Designing a nanobody against ribonuclease P protein component 1

The target is ribonuclease P protein component 1: MITPQNILRHELTGLDVRVEQAQNQYLNGISGLVVRETRHMVFVKTGTGVKKVAKKGVIFRFTLPSGKRVDVTGAVLDMAPEKRINMRIKR

The starting nanobody, numbered sequentially along its chain: QVQLVESGGGLVQAGGSLRLSCAASGATVSDLSMTWFRQAPGKEREFVAAVFGGVDITTYLPSVKGRFTISRDNAKNTVYLQMSSLKPEDTAVYYCGGNHYPGIVTVDLYDYWGQGTQVTVSS

Structure prediction before any mutation:
Amino acid sequence: MITPQNILRHELTGLDVRVEQAQNQYLNGISGLVVRETRHMVFVKTGTGVKKVAKKGVIFRFTLPSGKRVDVTGAVLDMAPEKRINMRIKR
Amino acid sequence: QVQLVESGGGLVQAGGSLRLSCAASGATVSDLSMTWFRQAPGKEREFVAAVFGGVDITTYLPSVKGRFTISRDNAKNTVYLQMSSLKPEDTAVYYCGGNHYPGIVTVDLYDYWGQGTQVTVSS
Repeated sequence: MITPQNILRHELTGLDVRVEQAQNQYLNGISGLVVRETRHMVFVKTGTGVKKVAKKGVIFRFTLPSGKRVDVTGAVLDMAPEKRINMRIKR
Repeated sequence: QVQLVESGGGLVQAGGSLRLSCAASGATVSDLSMTWFRQAPGKEREFVAAVFGGVDITTYLPSVKGRFTISRDNAKNTVYLQMSSLKPEDTAVYYCGGNHYPGIVTVDLYDYWGQGTQVTVSS
């Protein structure tokens, strides 16, 4: 079960997401379903198509299955998903 | 008992500078994700800048990037926010927050908060 406490060790595909803050202002407000994640990118299916969003320079708001919204800085997601899911989070 | 105490706020003219401090006790700042938030009257608390424990990764609100610098002094167990080129829209109460979850900046999930320090930027 994905929670705010374990989201960094969880696959992001299938989560609802919104770009809350981005250094590239044209990314602000992109929202939809995460359909793919790579080392540096999150792909979001929106109403107009799939958008490619760089992880660095972005704060993402994920909506978990519980309905809880979690704001995560993309900088800490900026690694291979396989590596991130298996990493050990201090405390 | 963890305590965060902000200081360094005040009244400053547009274009001026201030340095905010967040002194911690009861926890080591290098072990925490440390974040500055701000809240203007009638608005929601807004993320400003963060530095994450164990590494020197920093993230900034786009409107303050290039003007504000977050830093950490582990010997003094203190986090700073150096603010320059201040604008009236930077006027807010600035809060220092800490959590144990690297990269999580959800306001409701912070374990520790300071009482805030007022920054007022006059034109």

All structures here are modelled rather than measured, so read every effect on binding as a prediction.

1. How does G103L+I104V alter the way the nanobody recognises the target? Result: Predicted recognition worsens. In the starting CDR3 loop, Gly103 hydrogen-bonds through its backbone to target Thr73, and Ile104 rests against target Val70 and Val72. The variant cannot be placed reliably on the target. Leucine may crowd a close backbone approach, or valine may give up hydrophobic contact, but the two effects cannot be separated.

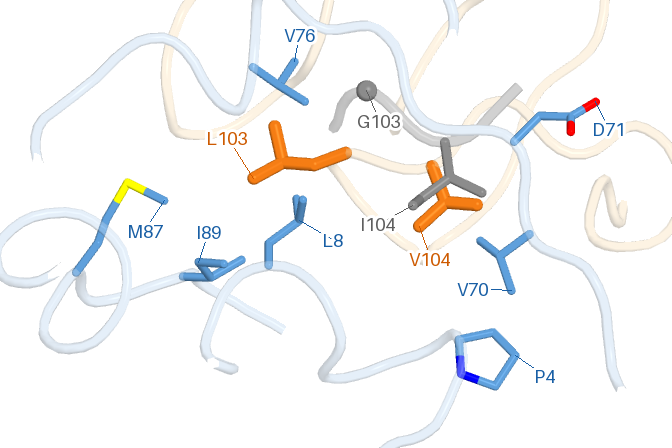
G103L+I104V near target Leu8, Val70, Asp71 and Val76, with old side chains gray, new ones orange and target residues blue. Throughout, dashed lines are the polar contacts of just the one model drawn; the description keeps to bonds found in a majority of the models.

2. Which tag fits G53R: better, worse or tie? Result: Better, by prediction. Neither glycine nor arginine at this CDR2 position touches the target consistently, and the nanobody's Gly103 even loses its hydrogen bond to the side chain of target Thr73. The contacts do not explain the gain. G53R is carried forward.

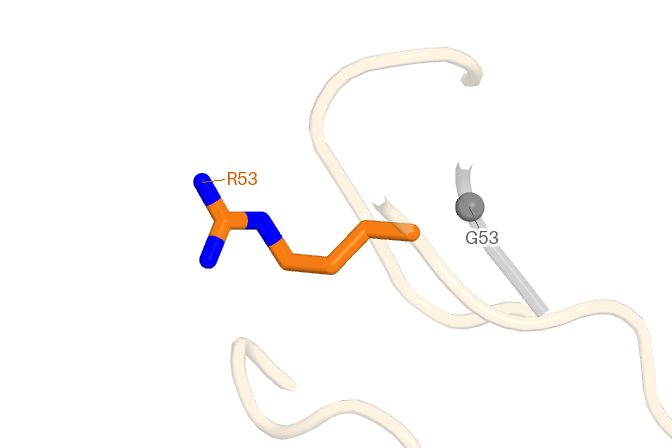
G53R, with no target residue close enough to be drawn.

3. What effect does T106I have on binding? Result: It leaves predicted binding about unchanged. The side chain of CDR3 Thr106 hydrogen-bonds to the backbone of target Asp71. Isoleucine has no hydroxyl, but leans against Asp71 and pairs with it backbone to backbone. The nanobody's Asp108 gains hydrogen bonds to target Arg69, while its Gly103 loses the backbone pairing with target Thr73. Gains and losses seem to cancel, and threonine stays.

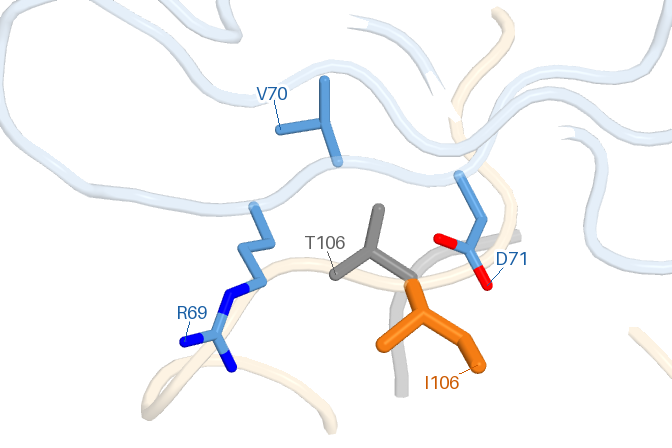
T106I beside target Arg69, Val70 and Asp71.

4. Would the Y101W variant bind better or worse than the best design so far? Result: Worse, according to the model. Tyr101 in CDR3 lies against Gln5, in a loop near the target's N-terminus, and hydrogen-bonds to it. With tryptophan, no dependable binding arrangement emerges. The larger double ring may fit this spot poorly, and the mutation is dropped.

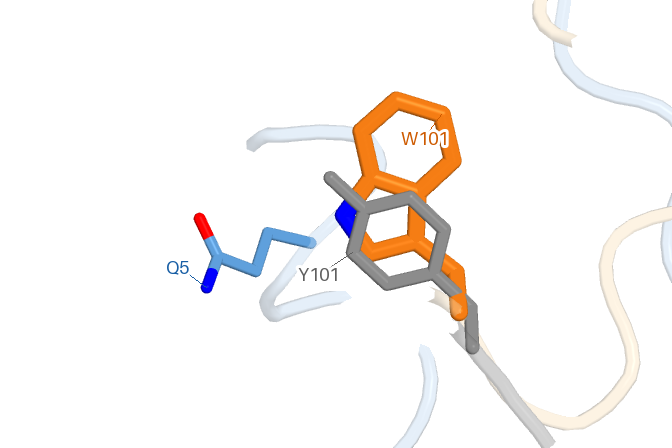
Y101W next to target Gln5.

5. Does P102D bring stronger binding than the best design so far? Result: No, predicted binding roughly matches it. Pro102 in CDR3 sits against target Leu8, whereas aspartate only grazes target Leu8, Val76 and Ile89. Proline's rigid ring and this hydrophobic contact appear dispensable here, but nothing is gained, so proline remains.

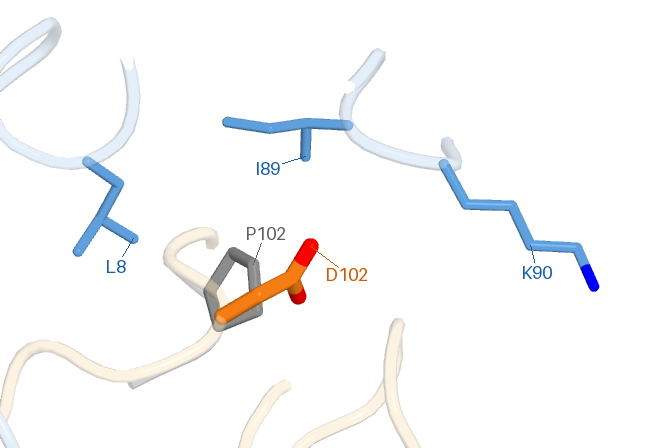
P102D near target Leu8, Ile89 and Lys90.

6. What does T59S do to binding? Result: Nothing notable; computed binding holds steady. Thr59 in CDR2 hydrogen-bonds to target Thr73, while serine simply rests against it. The nanobody adds contacts from Phe47 to target Thr73 and from Val55 to target Met87, which may offset the lost bond. Threonine is retained.

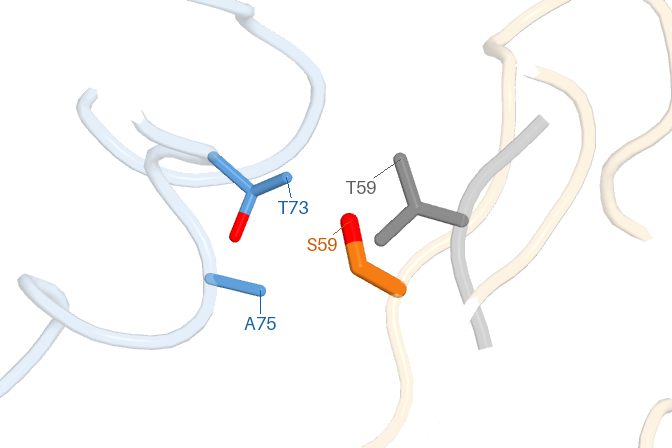
T59S beside target Thr73 and Ala75.

7. How does F52S+I104P change the nanobody's recognition of the target? Result: Predicted recognition worsens sharply. Phe52 in CDR2 covers target Thr73, and Ile104 in CDR3 meets target Val70, both on the same strand. The variant finds no convincing placement. Serine removes an aromatic surface, while proline restricts the backbone and removes its hydrogen-bond donor. Either could be responsible, and neither is kept.

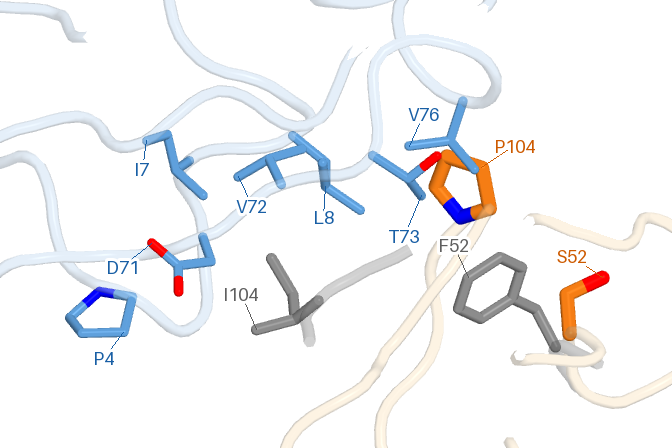
F52S+I104P laid onto the earlier design's pose, near target Pro4, Leu8, Val72, Thr73 and Val76.

8. Should F52Y be tagged better, worse or tie? Result: Better, by a large predicted margin. Tyrosine lies against target Thr73 just as phenylalanine does. Elsewhere, the nanobody's framework Pro62 gains contact with target Gln21, and its Ile104 with target Pro4. Keeping the ring while adding a hydroxyl may seat the nanobody more favorably, though no new hydrogen bond appears at this position. F52Y joins G53R in the best design so far.

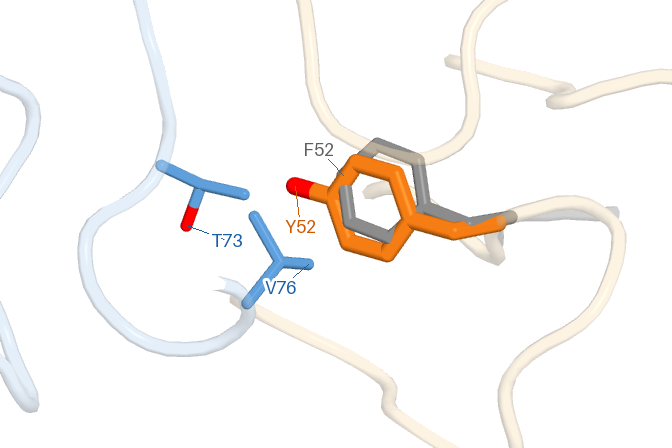
F52Y beside target Thr73 and Val76.

9. What is the effect of V105I on binding? Result: It greatly impairs predicted binding. Val105 in CDR3 touches target Ile59 and Asp71 and pairs with the Asp71 backbone. Isoleucine keeps all of these contacts, so they do not account for the loss. Possibly its extra carbon is awkward where the two backbones run so close. Valine stays.

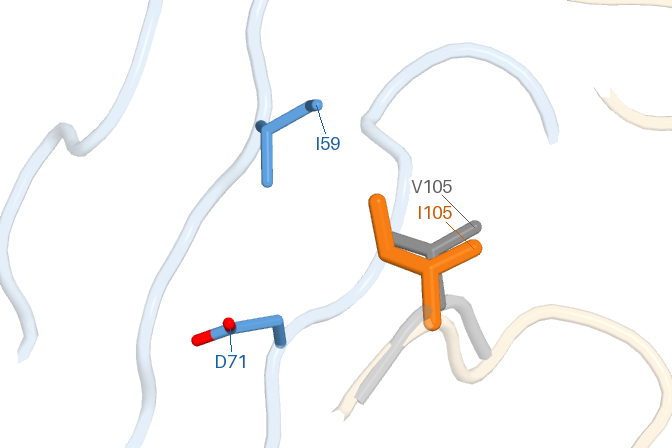
V105I against target Ile59 and Asp71.

10. Would T59I+V105I bind better or worse than the best design so far? Result: Far worse, in the prediction. The nanobody's Thr59 now only brushes target Thr73 and Ala75, while its Val105 holds target Ile59 and Asp71. With both isoleucines, the model settles on no trustworthy complex. V105I is already very costly alone, so this candidate says little about T59I. Both are discarded.

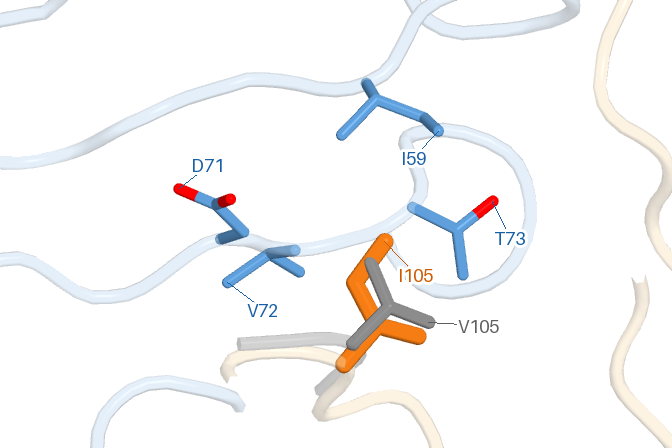
V105I, one mutation of this pair, near target Ile59, Asp71, Val72 and Thr73.

11. Does Y101F+L109G produce stronger binding than the best design so far? Result: Yes, much stronger binding is predicted. In CDR3, Phe101 gives up tyrosine's hydrogen bond to target Gln5 but lies against both Gln5 and Pro4. Gly109 abandons leucine's contact with target Pro4.

The nanobody also shifts. Its Tyr52 now hydrogen-bonds to target Thr73 instead of resting on it. Framework Phe47 meets Thr73 and hydrogen-bonds through its backbone to target Gln21, which the nanobody's Leu61 and Pro62 leave. Removing the leucine may free Pro4 for the phenyl ring, but neither mutation can take the credit alone. Both are carried forward.

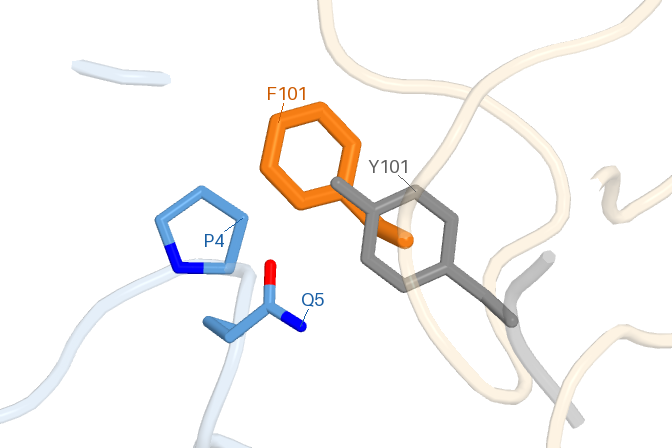
Y101F, one mutation of this pair, beside target Pro4 and Gln5.

12. What does G54Q do to binding? Result: It weakens predicted binding greatly. Gly54 in CDR2 forms a backbone-to-backbone hydrogen bond with Lys90, in the target's C-terminal loop. Glutamine loses it and only skims target Ile89 and Arg91. The nanobody's Phe47 also leaves target Thr73, and its Pro102 leaves target Gln5. Glycine's small size or backbone freedom probably permits the bond, and it is kept.

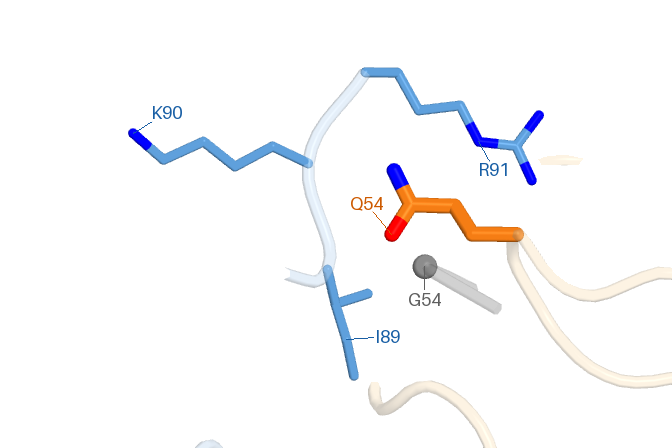
G54Q near target Ile89, Lys90 and Arg91.

13. How does G103Y affect the way the nanobody recognises the target? Result: Predicted recognition becomes much worse. Gly103 in CDR3 now makes only glancing contact with target Leu8, Val72 and Val76. Tyrosine presses against Leu8 and Val76, and its backbone hydrogen-bonds to target Thr73. However, the nanobody shifts, and its Phe47 loses target Gln21, Ile59 and Thr73. The ring seems to win local contact at the expense of the wider fit, so glycine stays.

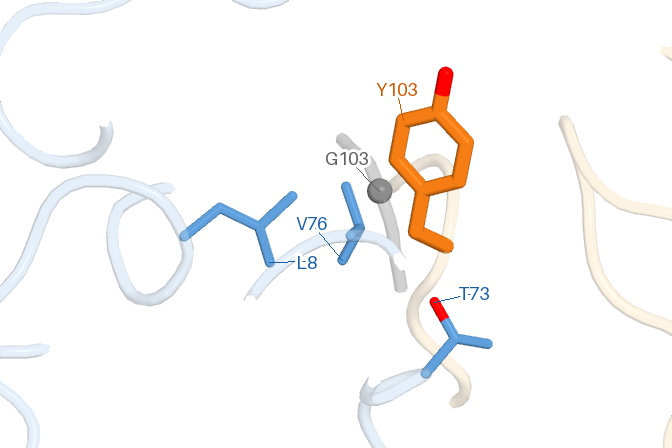
G103Y among target Leu8, Thr73 and Val76.

14. Is the Y52S variant better, worse or a tie? Result: Worse, as modelled. Tyr52 in CDR2 hydrogen-bonds to target Thr73 and rests against Val76 in the adjoining helix. Serine also has a hydroxyl, but makes no lasting contact, presumably because it is too short. The nanobody's Pro102 loses target Gln5 as well, and a new hydrogen bond from its Asp108 to the backbone of target Arg69 does not compensate. Tyrosine remains.

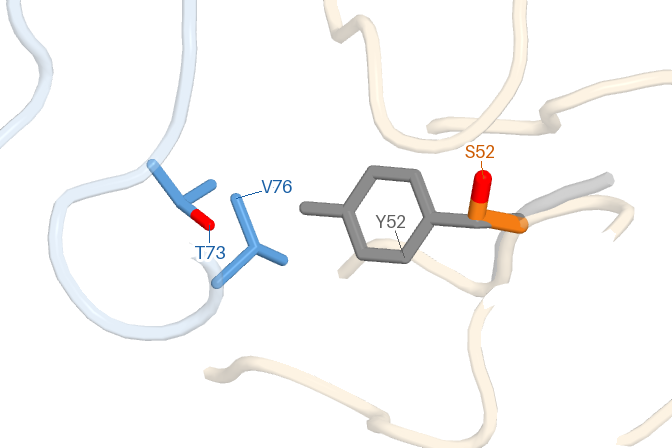
Y52S near target Thr73 and Val76.

15. How does P102K affect binding? Result: It severely impairs predicted binding. Pro102 in CDR3 now nestles against target Gln5 and Ile89, whereas lysine only brushes target Leu8 and Val76. The nanobody shifts, bringing its Tyr52 against target Ile59, Asp71 and Thr73 while its Phe47 loses Gln21, Ile59 and Thr73. Since aspartate is tolerated in an earlier design, lysine's length or its positive charge near the target's basic C-terminal loop may matter more than losing proline. The mutation is dropped.

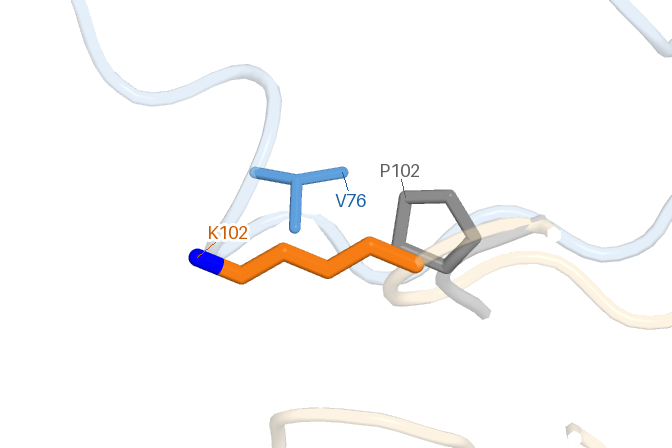
P102K near target Val76, with the old nanobody laid onto the new pose.

16. Would G103M bind better or worse than the best design so far? Result: Much worse, by prediction. The nanobody's Gly103 lies lightly beside target Leu8, Val72 and Val76, and with methionine no credible docked arrangement is found. Together with the leucine and tyrosine candidates, this suggests too little room for a large side chain, even a flexible one. Glycine is retained.

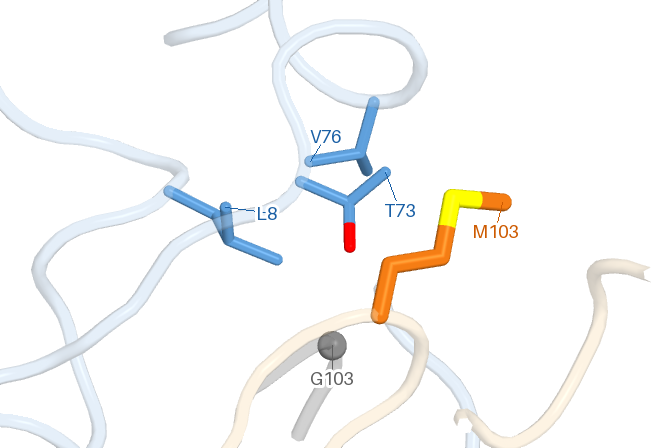
G103M near target Leu8, Thr73 and Val76.

The best design overall is candidate 11, carrying F52Y+G53R+Y101F+L109G. Its interface is modelled with confidence, and it is predicted to bind far better than the start.

Its sequence is: QVQLVESGGGLVQAGGSLRLSCAASGATVSDLSMTWFRQAPGKEREFVAAVYRGVDITTYLPSVKGRFTISRDNAKNTVYLQMSSLKPEDTAVYYCGGNHFPGIVTVDGYDYWGQGTQVTVSS

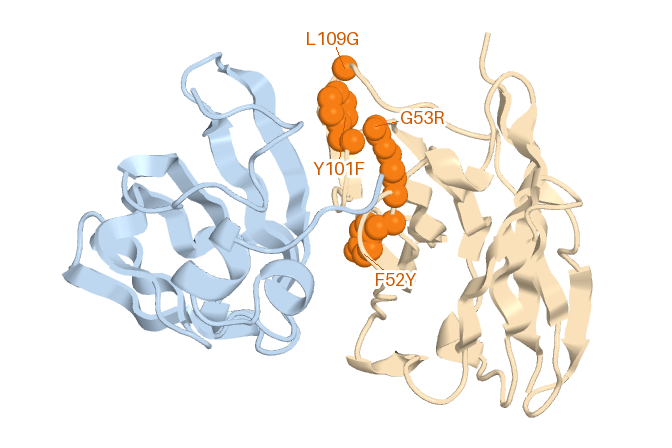
The whole final complex, with the target pale blue, the nanobody pale orange and side chains that differ from the start as orange spheres.

For this target, the predictions favor a CDR3 that follows the strand from Lys68 to Thr73. The nanobody's Val105 and Thr106 pair with the backbone of target Asp71, and its Asp108 pairs with target Arg69 and adds a salt bridge. Its hydrophobic Ile104 and Val107 cover target Val70, while framework Phe47 contacts target Gln21, Ile59 and Thr73.

Around that strand, the predictions favor tyrosine at nanobody position 52, long enough to reach target Thr73 and Val76, and phenylalanine at 101 against target Pro4 and Gln5, together with glycine at 109. Glycine suits 54 and 103, where space appears tight, and arginine at 53 helps for reasons the contacts do not show. Serine at 59, aspartate at 102 and isoleucine at 106 are tolerated in an earlier design, without benefit.

The predictions argue against large side chains at nanobody position 103, serine at 52, glutamine at 54, tryptophan at 101, lysine at 102 and even the small step from valine to isoleucine at 105.